# Mutating a nanobody against a DUF4440 protein

The target is a DUF4440 domain-containing protein from a Candidatus Melainabacteria bacterium.

Target sequence: MDTTTVQYEIQVLEDKLVEAELRPDPNFFQTYLDDNAIMVNEGNAAMMKDKVVAAHQPGAGPKFTRVEMFDMQIIDHGTAAVVVCNGEYEMPGKTHKLKFTRTWVKKPEGWRIVSGTVA

Starting nanobody, numbered sequentially along the chain: QVQLQESGGGLVQAGGSLRLSCAASGRTSDIFVIGWFRQAPGKEREFVATVILKRDRTVYADFVKGRFTLSRDNAKNMVYLQMNSLKPEDTAVYYCGADGLHAVPDSLNDLAYWGQGTQVTVSS

In silico complex, binder last:
Amino acid sequence: MDTTTVQYEIQVLEDKLVEAELRPDPNFFQTYLDDNAIMVNEGNAAMMKDKVVAAHQPGAGPKFTRVEMFDMQIIDHGTAAVVVCNGEYEMPGKTHKLKFTRTWVKKPEGWRIVSGTVA
Amino acid sequence: QVQLQESGGGLVQAGGSLRLSCAASGRTSDIFVIGWFRQAPGKEREFVATVILKRDRTVYADFVKGRFTLSRDNAKNMVYLQMNSLKPEDTAVYYCGADGLHAVPDSLNDLAYWGQGTQVTVSS
Repeated sequence: MDTTTVQYEIQVLEDKLVEAELRPDPNFFQTYLDDNAIMVNEGNAAMMKDKVVAAHQPGAGPKFTRVEMFDMQIIDHGTAAVVVCNGEYEMPGKTHKLKFTRTWVKKPEGWRIVSGTVA
Repeated sequence: QVQLQESGGGLVQAGGSLRLSCAASGRTSDIFVIGWFRQAPGKEREFVATVILKRDRTVYADFVKGRFTLSRDNAKNMVYLQMNSLKPEDTAVYYCGADGLHAVPDSLNDLAYWGQGTQVTVSS
């Protein structure tokens, strides 16, 4: 797969995000969510950073046995990148199929997620 | 700690080939992404080819256009870059670079681990 530098950087971060969903790892979200990031899950109220971090504490939510993102598109806008992908979150006896968007912005401290949607 | 050692650089005519090798040692289980970067005189270091180990995902820069192939030998902790159809613009110092799951610096130029670099010179 040939790609731009932005697409490469975001691909690495998105693969780290998958690991952070699986373990789970709240520190990834503490680091990579912008302090003003807004996450919207269809049919639910928007979640701010501290709630997203809390939801990824060990024991805070369901324990997934597999998390996978696929059909990923990373659209390079230079200091911003937009990600669209499908996801599968598996737990015993159930698989959730989800669609994601995420917007990354390159700040002085590095790339940060500023918004996302889950459907 | 992870230590990276490159080899295989040299002088080659345009259209020729080189094979770069990177030996990783130390706490290699900490590596999440590893691969090749390059820096030509007067330019910033740029991504060439990497593999994201947990995903077995190999990613190539656009300028590679099928000319370079990244491969690895996990038993030996080796990563290779087969470089074919070399052009004068491929002339650069080539670095093996690696990063862990928890250490994500500001940019590609600030990965946690780097080799010393190996010079590749492609004459016209």

All structures and effects described here are computed predictions, not measurements.

Candidate 1 changes Val33 to Asn in the nanobody's CDR1, where valine rests against the target's Val12. The mutation is expected to enhance affinity, and this becomes the template. Asn33 keeps the Val12 contact, while the binder loses a salt bridge from Arg55 and a backbone hydrogen bond from Ala103. The contacts leave the gain unexplained.

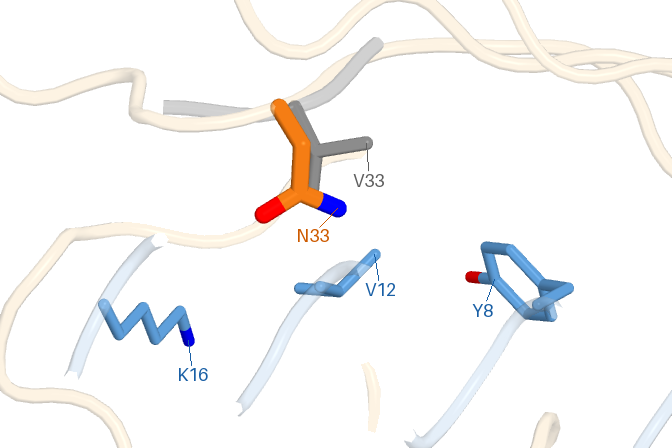
Val33 to Asn near the target's Tyr8, Val12 and Lys16, with the old side chain gray, the new one orange and target residues blue. Only one of the repeated predictions is pictured each time, with dashes for its possible hydrogen bonds; a bond that most other predictions lack is treated as absent in the text.

Candidate 2 combines Phe32 to Val in CDR1 with Leu101 to Asp in CDR3. Both old residues lie against the target's Lys16 and Glu19, and Phe32 also covers Asp15. The predicted effect is strongly negative. No reliable binding arrangement emerges, perhaps because two large hydrophobic side chains shrink at once and an acid is introduced near Glu19.

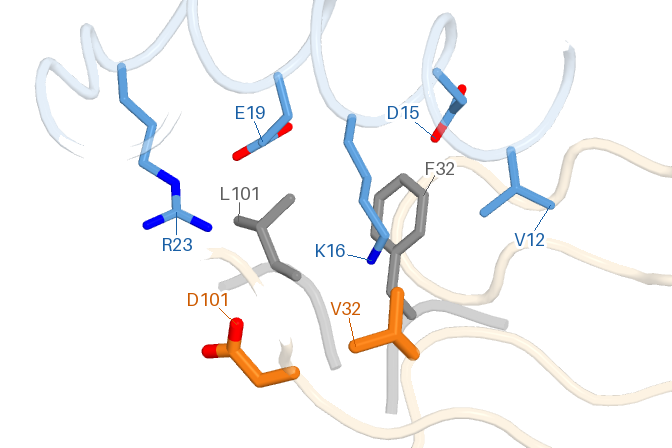
Phe32 to Val and Leu101 to Asp, with the target's Asp15, Lys16 and Glu19.

Candidate 3 makes two CDR3 mutations, Leu101 to Arg and Asp106 to Lys. The leucine contacts the target's Lys16 and Glu19, and the aspartate its Gly110. The modelled interaction gets stronger, and both mutations enter the template. Arg101 only grazes Lys16, but Lys106 settles against the target's Glu109, and the backbones of binder Ala103 and Leu108 gain hydrogen bonds. A positive charge plausibly suits that acidic loop, though neither mutation can take sole credit.

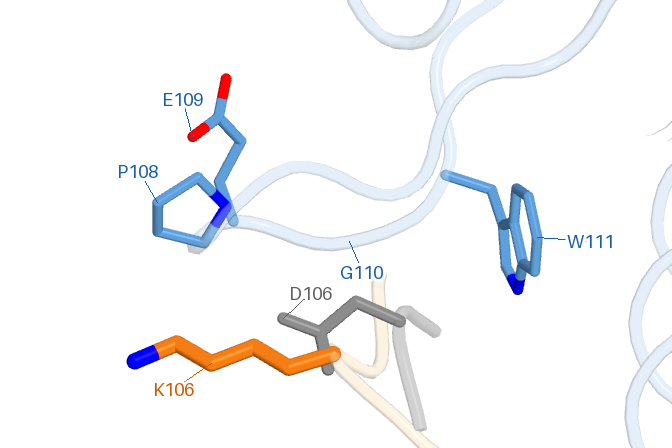
Asp106 to Lys beside the target's Pro108, Glu109, Gly110 and Trp111.

Candidate 4 changes Thr50 to Ile in CDR2, where threonine touches the target's Tyr8. It is a much poorer predicted binder. Ile50 still meets Tyr8, but the nanobody's framework residues Phe37 and Phe47 lose that ring, and its Ile52 leaves Val12. The fit around Tyr8 seems sensitive to even a modest change in size and polarity.

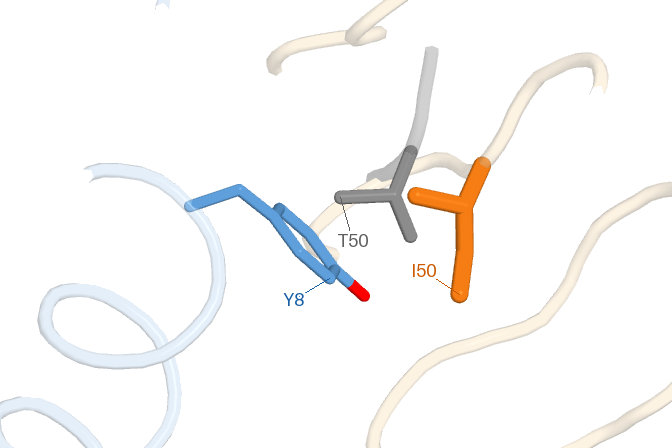
Thr50 to Ile next to the target's Tyr8.

Candidate 5 takes Phe32 to Gln, replacing a ring that spans the target's Val12, Asp15 and Lys16. By the score, it is inferior to the template. Gln32 hydrogen-bonds to Lys16 and the Val12 backbone, but the nanobody shifts, and its Phe37 and Phe47 come away from Tyr8. Polar bonds apparently cannot replace a broad aromatic face on this helix.

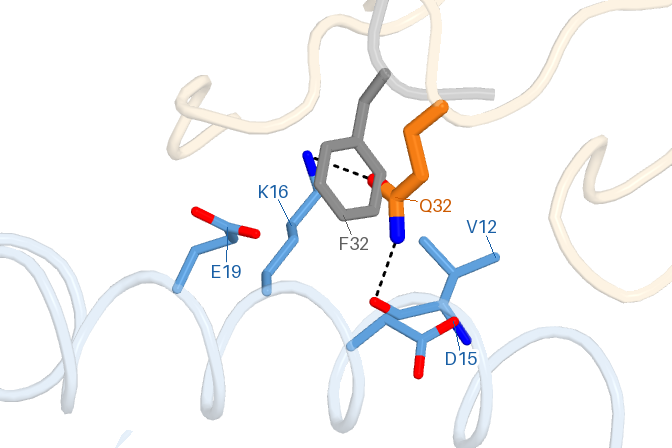
Phe32 to Gln, with the target's Val12, Asp15, Lys16 and Glu19.

Candidate 6 pairs Thr50 to Tyr with Gly100 to Glu in CDR3. Thr50 sits against the target's Tyr8, while the Gly100 backbone hydrogen-bonds to its Lys16. The pair is expected to reduce affinity sharply. Glu100 keeps the backbone bond, and Tyr50 reaches Tyr8, Gln11, Val12 and Asp15. However, binder Asn33 and Ile52 lose Val12, and binder Glu44 ends up near the like-charged target Asp2. The bulky ring may win its contacts by displacing its neighbors.

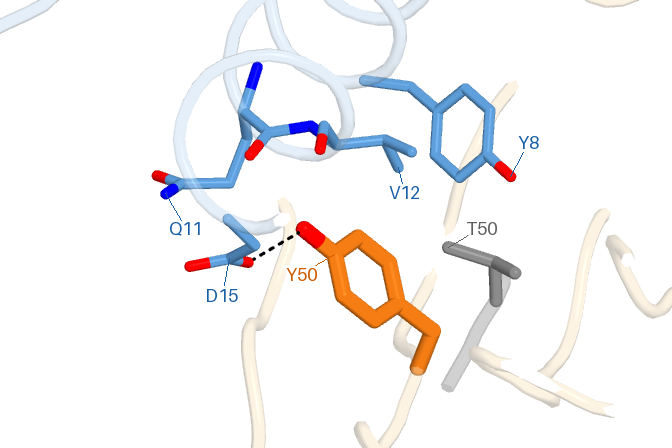
Thr50 to Tyr among the target's Tyr8, Gln11, Val12 and Asp15.

Candidate 7 carries Phe32 to Val alone, at the position covering the target's Val12, Asp15 and Lys16. The modelled interaction gets far weaker, and the nanobody can no longer be placed with confidence. This mutation could account for candidate 2 by itself. Hydrophobicity is apparently not enough here, and the ring's reach probably matters.

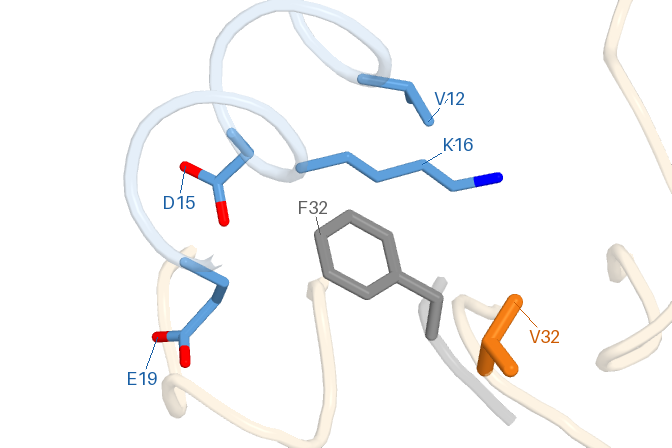
Phe32 to Val near the target's Val12, Asp15, Lys16 and Glu19.

Candidate 8 changes Asn33 to Arg and Thr50 to Leu, at residues touching the target's Val12 and Tyr8 respectively. It scores as far inferior. The prediction offers no dependable complex to inspect. Two larger side chains may crowd this patch, but their effects cannot be separated.

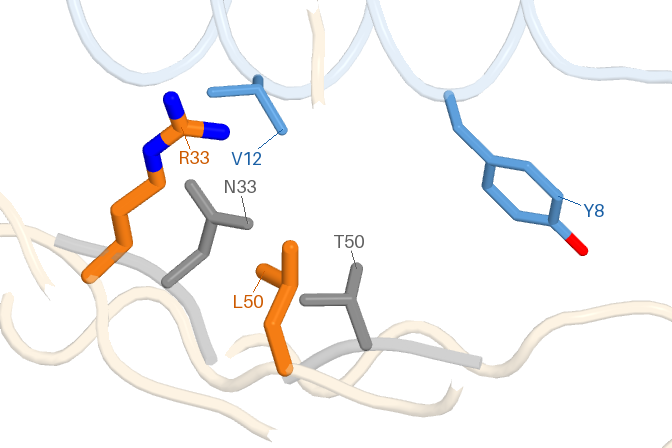
Asn33 to Arg and Thr50 to Leu, with the target's Tyr8 and Val12.

Candidate 9 returns Arg101 to Leu and changes Leu108 to Phe, both in CDR3. Arg101 only brushes the target's Lys16, while Leu108 lies against Thr5 and Tyr8 and bonds to Glu9 through its backbone. This is a better predicted binder and takes over as the template. Leu101 regains Lys16 and Glu19, and Phe108 keeps the old contacts while adding packing against Glu9. Fuller coverage of the helix at either site, or both, is the likely reason.

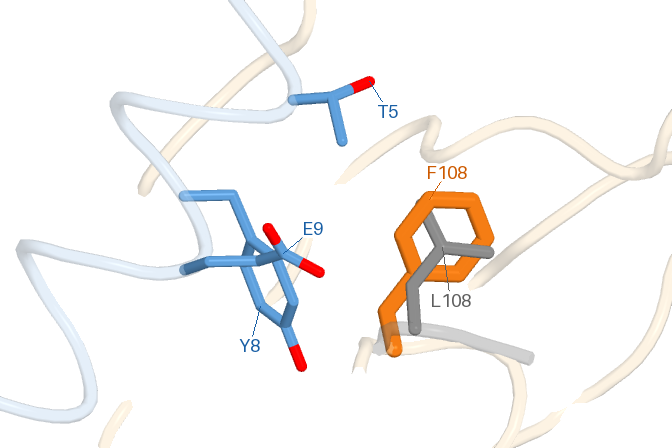
Leu108 to Phe against the target's Thr5, Tyr8 and Glu9.

Candidate 10 makes His102 to Asn and Ser107 to Asp. These CDR3 residues lightly touch the target's Asp25 and Glu9 respectively. The predicted effect is negative and large. Both contacts stay faint, but binder Phe47 loses Tyr8 and Lys54 loses its salt bridge to Glu19. Repulsion between Asp107 and Glu9 may contribute, although such light contacts explain little.

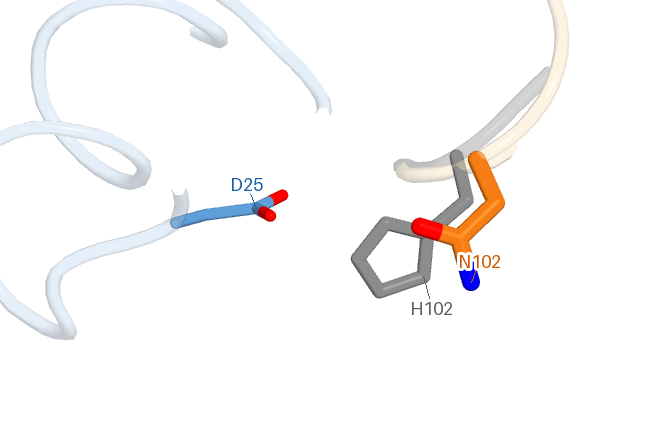
His102 to Asn near the target's Asp25.

Candidate 11 changes Gly100 to Asp and Ala103 to Asp. Both old residues hydrogen-bond to the target's Lys16 through their backbones, and Ala103 also bonds to Tyr32. The mutations are expected to reduce affinity. The Lys16 bonds survive, but neither acid forms a salt bridge with it. The Tyr32 bond goes, and binder Phe108 loses Thr5 and its bond to Glu9. This stretch seems to contribute through backbone placement, which larger side chains may disturb.

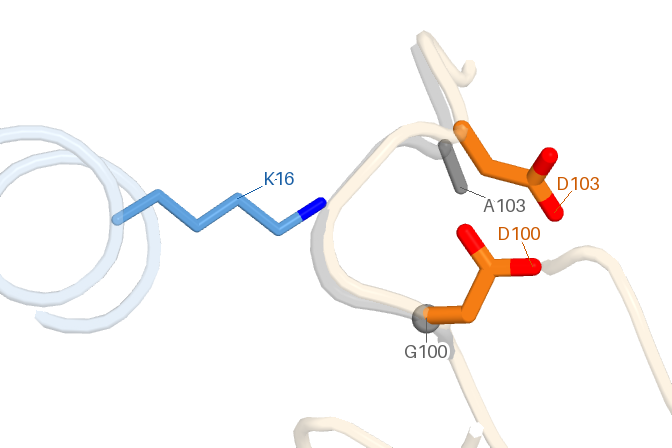
Gly100 to Asp and Ala103 to Asp around the target's Lys16.

Candidate 12 combines Ile52 to Leu in CDR2 with Ala103 to Tyr. Ile52 lies across the target's Gln11, Val12 and Asp15, and the Ala103 backbone bonds to Lys16 and Tyr32. The modelled interaction weakens greatly. Leu52 now meets Tyr8 and Gln11, Tyr103 makes only glancing contact, and binder Lys54 and Arg55 both lose their salt bridges to Glu19. Altered branching at 52 or bulk at 103 could each unsettle the fit.

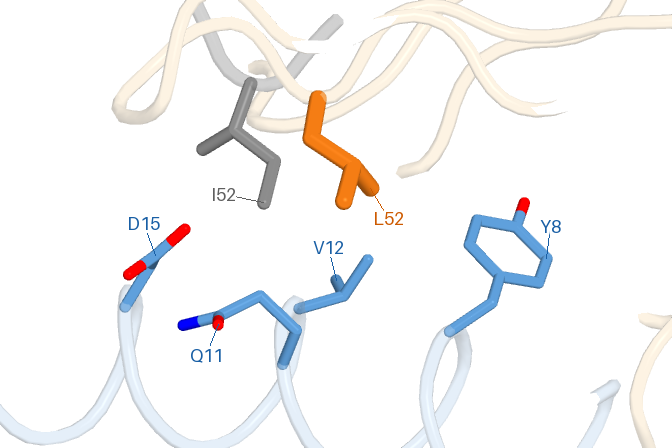
Ile52 to Leu, with the target's Tyr8, Gln11, Val12 and Asp15.

Candidate 13 changes Thr50 to Gly and Phe108 to Lys. Both old side chains contact the target's Tyr8, and Phe108 also covers Thr5 and Glu9. The result is a far poorer predicted binder. The nanobody shifts, Gly50 hardly reaches Tyr8, and Lys108 moves over to the target's Lys106 and Pro108. Stripping two supports from Tyr8 probably loosens the center of the interface.

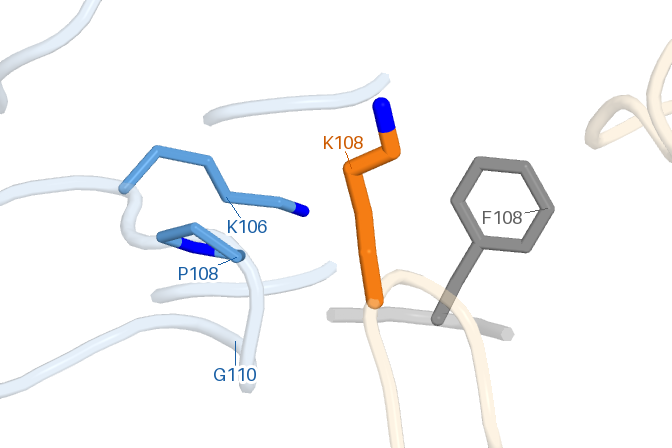
Phe108 to Lys near the target's Lys106, Pro108 and Gly110, with the old binder laid onto the new pose.

Candidate 14 changes only Ser107 to Val, where serine skims the target's Glu9. By the score, it is greatly inferior. Val107 brushes the target's Glu109 instead, while binder Lys106 loses that residue and Phe108 loses Thr5 and its bond to Glu9. Serine may matter mainly for the loop shape that positions its two neighbors.

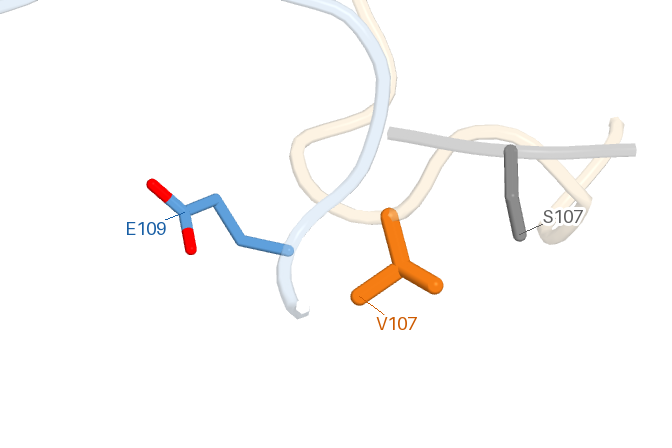
Ser107 to Val near the target's Glu109, with the old binder laid onto the new pose.

Candidate 15 joins Ser107 to Val with Phe108 to Trp. The serine lies lightly on the target's Glu9, and the phenylalanine on Thr5, Tyr8 and Glu9. Predicted affinity falls steeply, and no convincing complex forms. Since Val107 is already costly alone, this says little about tryptophan.

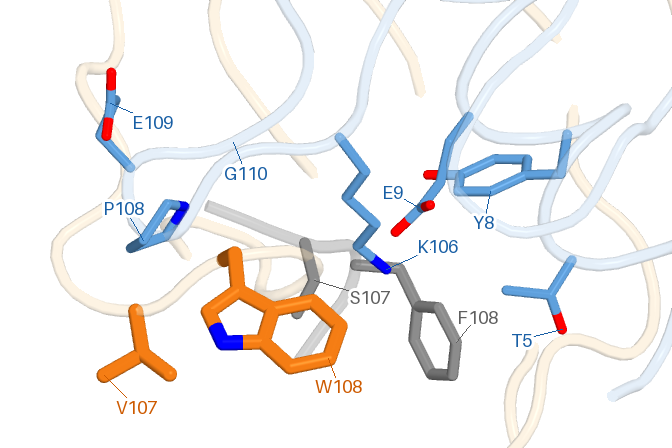
Ser107 to Val and Phe108 to Trp near the target's Thr5, Tyr8, Glu9 and Glu109, with the variant laid onto the earlier design's pose.

The best design is candidate 9, which differs from the start by Val33 to Asn, Asp106 to Lys and Leu108 to Phe. It is a far better predicted binder than the starting nanobody, with a confidently modelled interface.

Final sequence: QVQLQESGGGLVQAGGSLRLSCAASGRTSDIFNIGWFRQAPGKEREFVATVILKRDRTVYADFVKGRFTLSRDNAKNMVYLQMNSLKPEDTAVYYCGADGLHAVPKSFNDLAYWGQGTQVTVSS

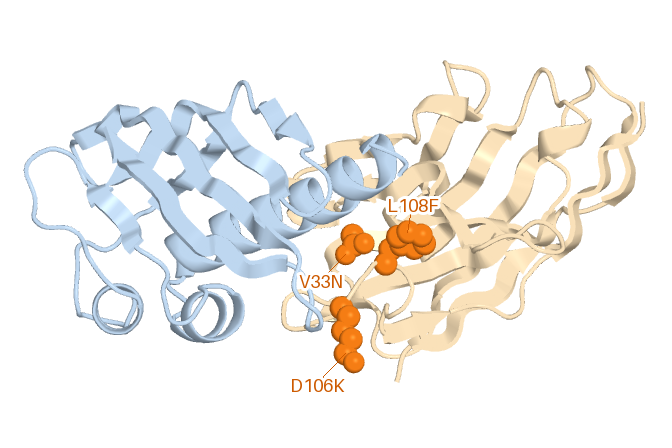
The final complex, with the target pale blue, the binder pale orange and side chains that differ from the start as orange spheres.

The predictions favor a binder that closely covers the target's first helix. Target Tyr8 is surrounded by binder Phe37, Phe47, Thr50, Val59 and Phe108, with a hydrogen bond from Asn33. Further along, the models favor an aromatic ring at binder position 32 and retain Ile52 and Leu101 as hydrophobic cover between target Gln11 and Glu19.

Complementary charges complete the modelled interface. Binder Lys54 and Arg55 pair with target Glu19, Arg57 with Asp15, and Asp99 with Lys16, while binder Lys106 rests against Glu109. Small residues at binder positions 100 and 103 offer their backbones to Lys16.

The predictions argue most directly against replacing the binder's Phe32, Thr50 or Ser107. On evidence from paired mutations only, they also discourage acidic or bulky residues at 100 and 103. New contacts tend not to pay when they disturb the existing packing around the target's Tyr8 and Val12.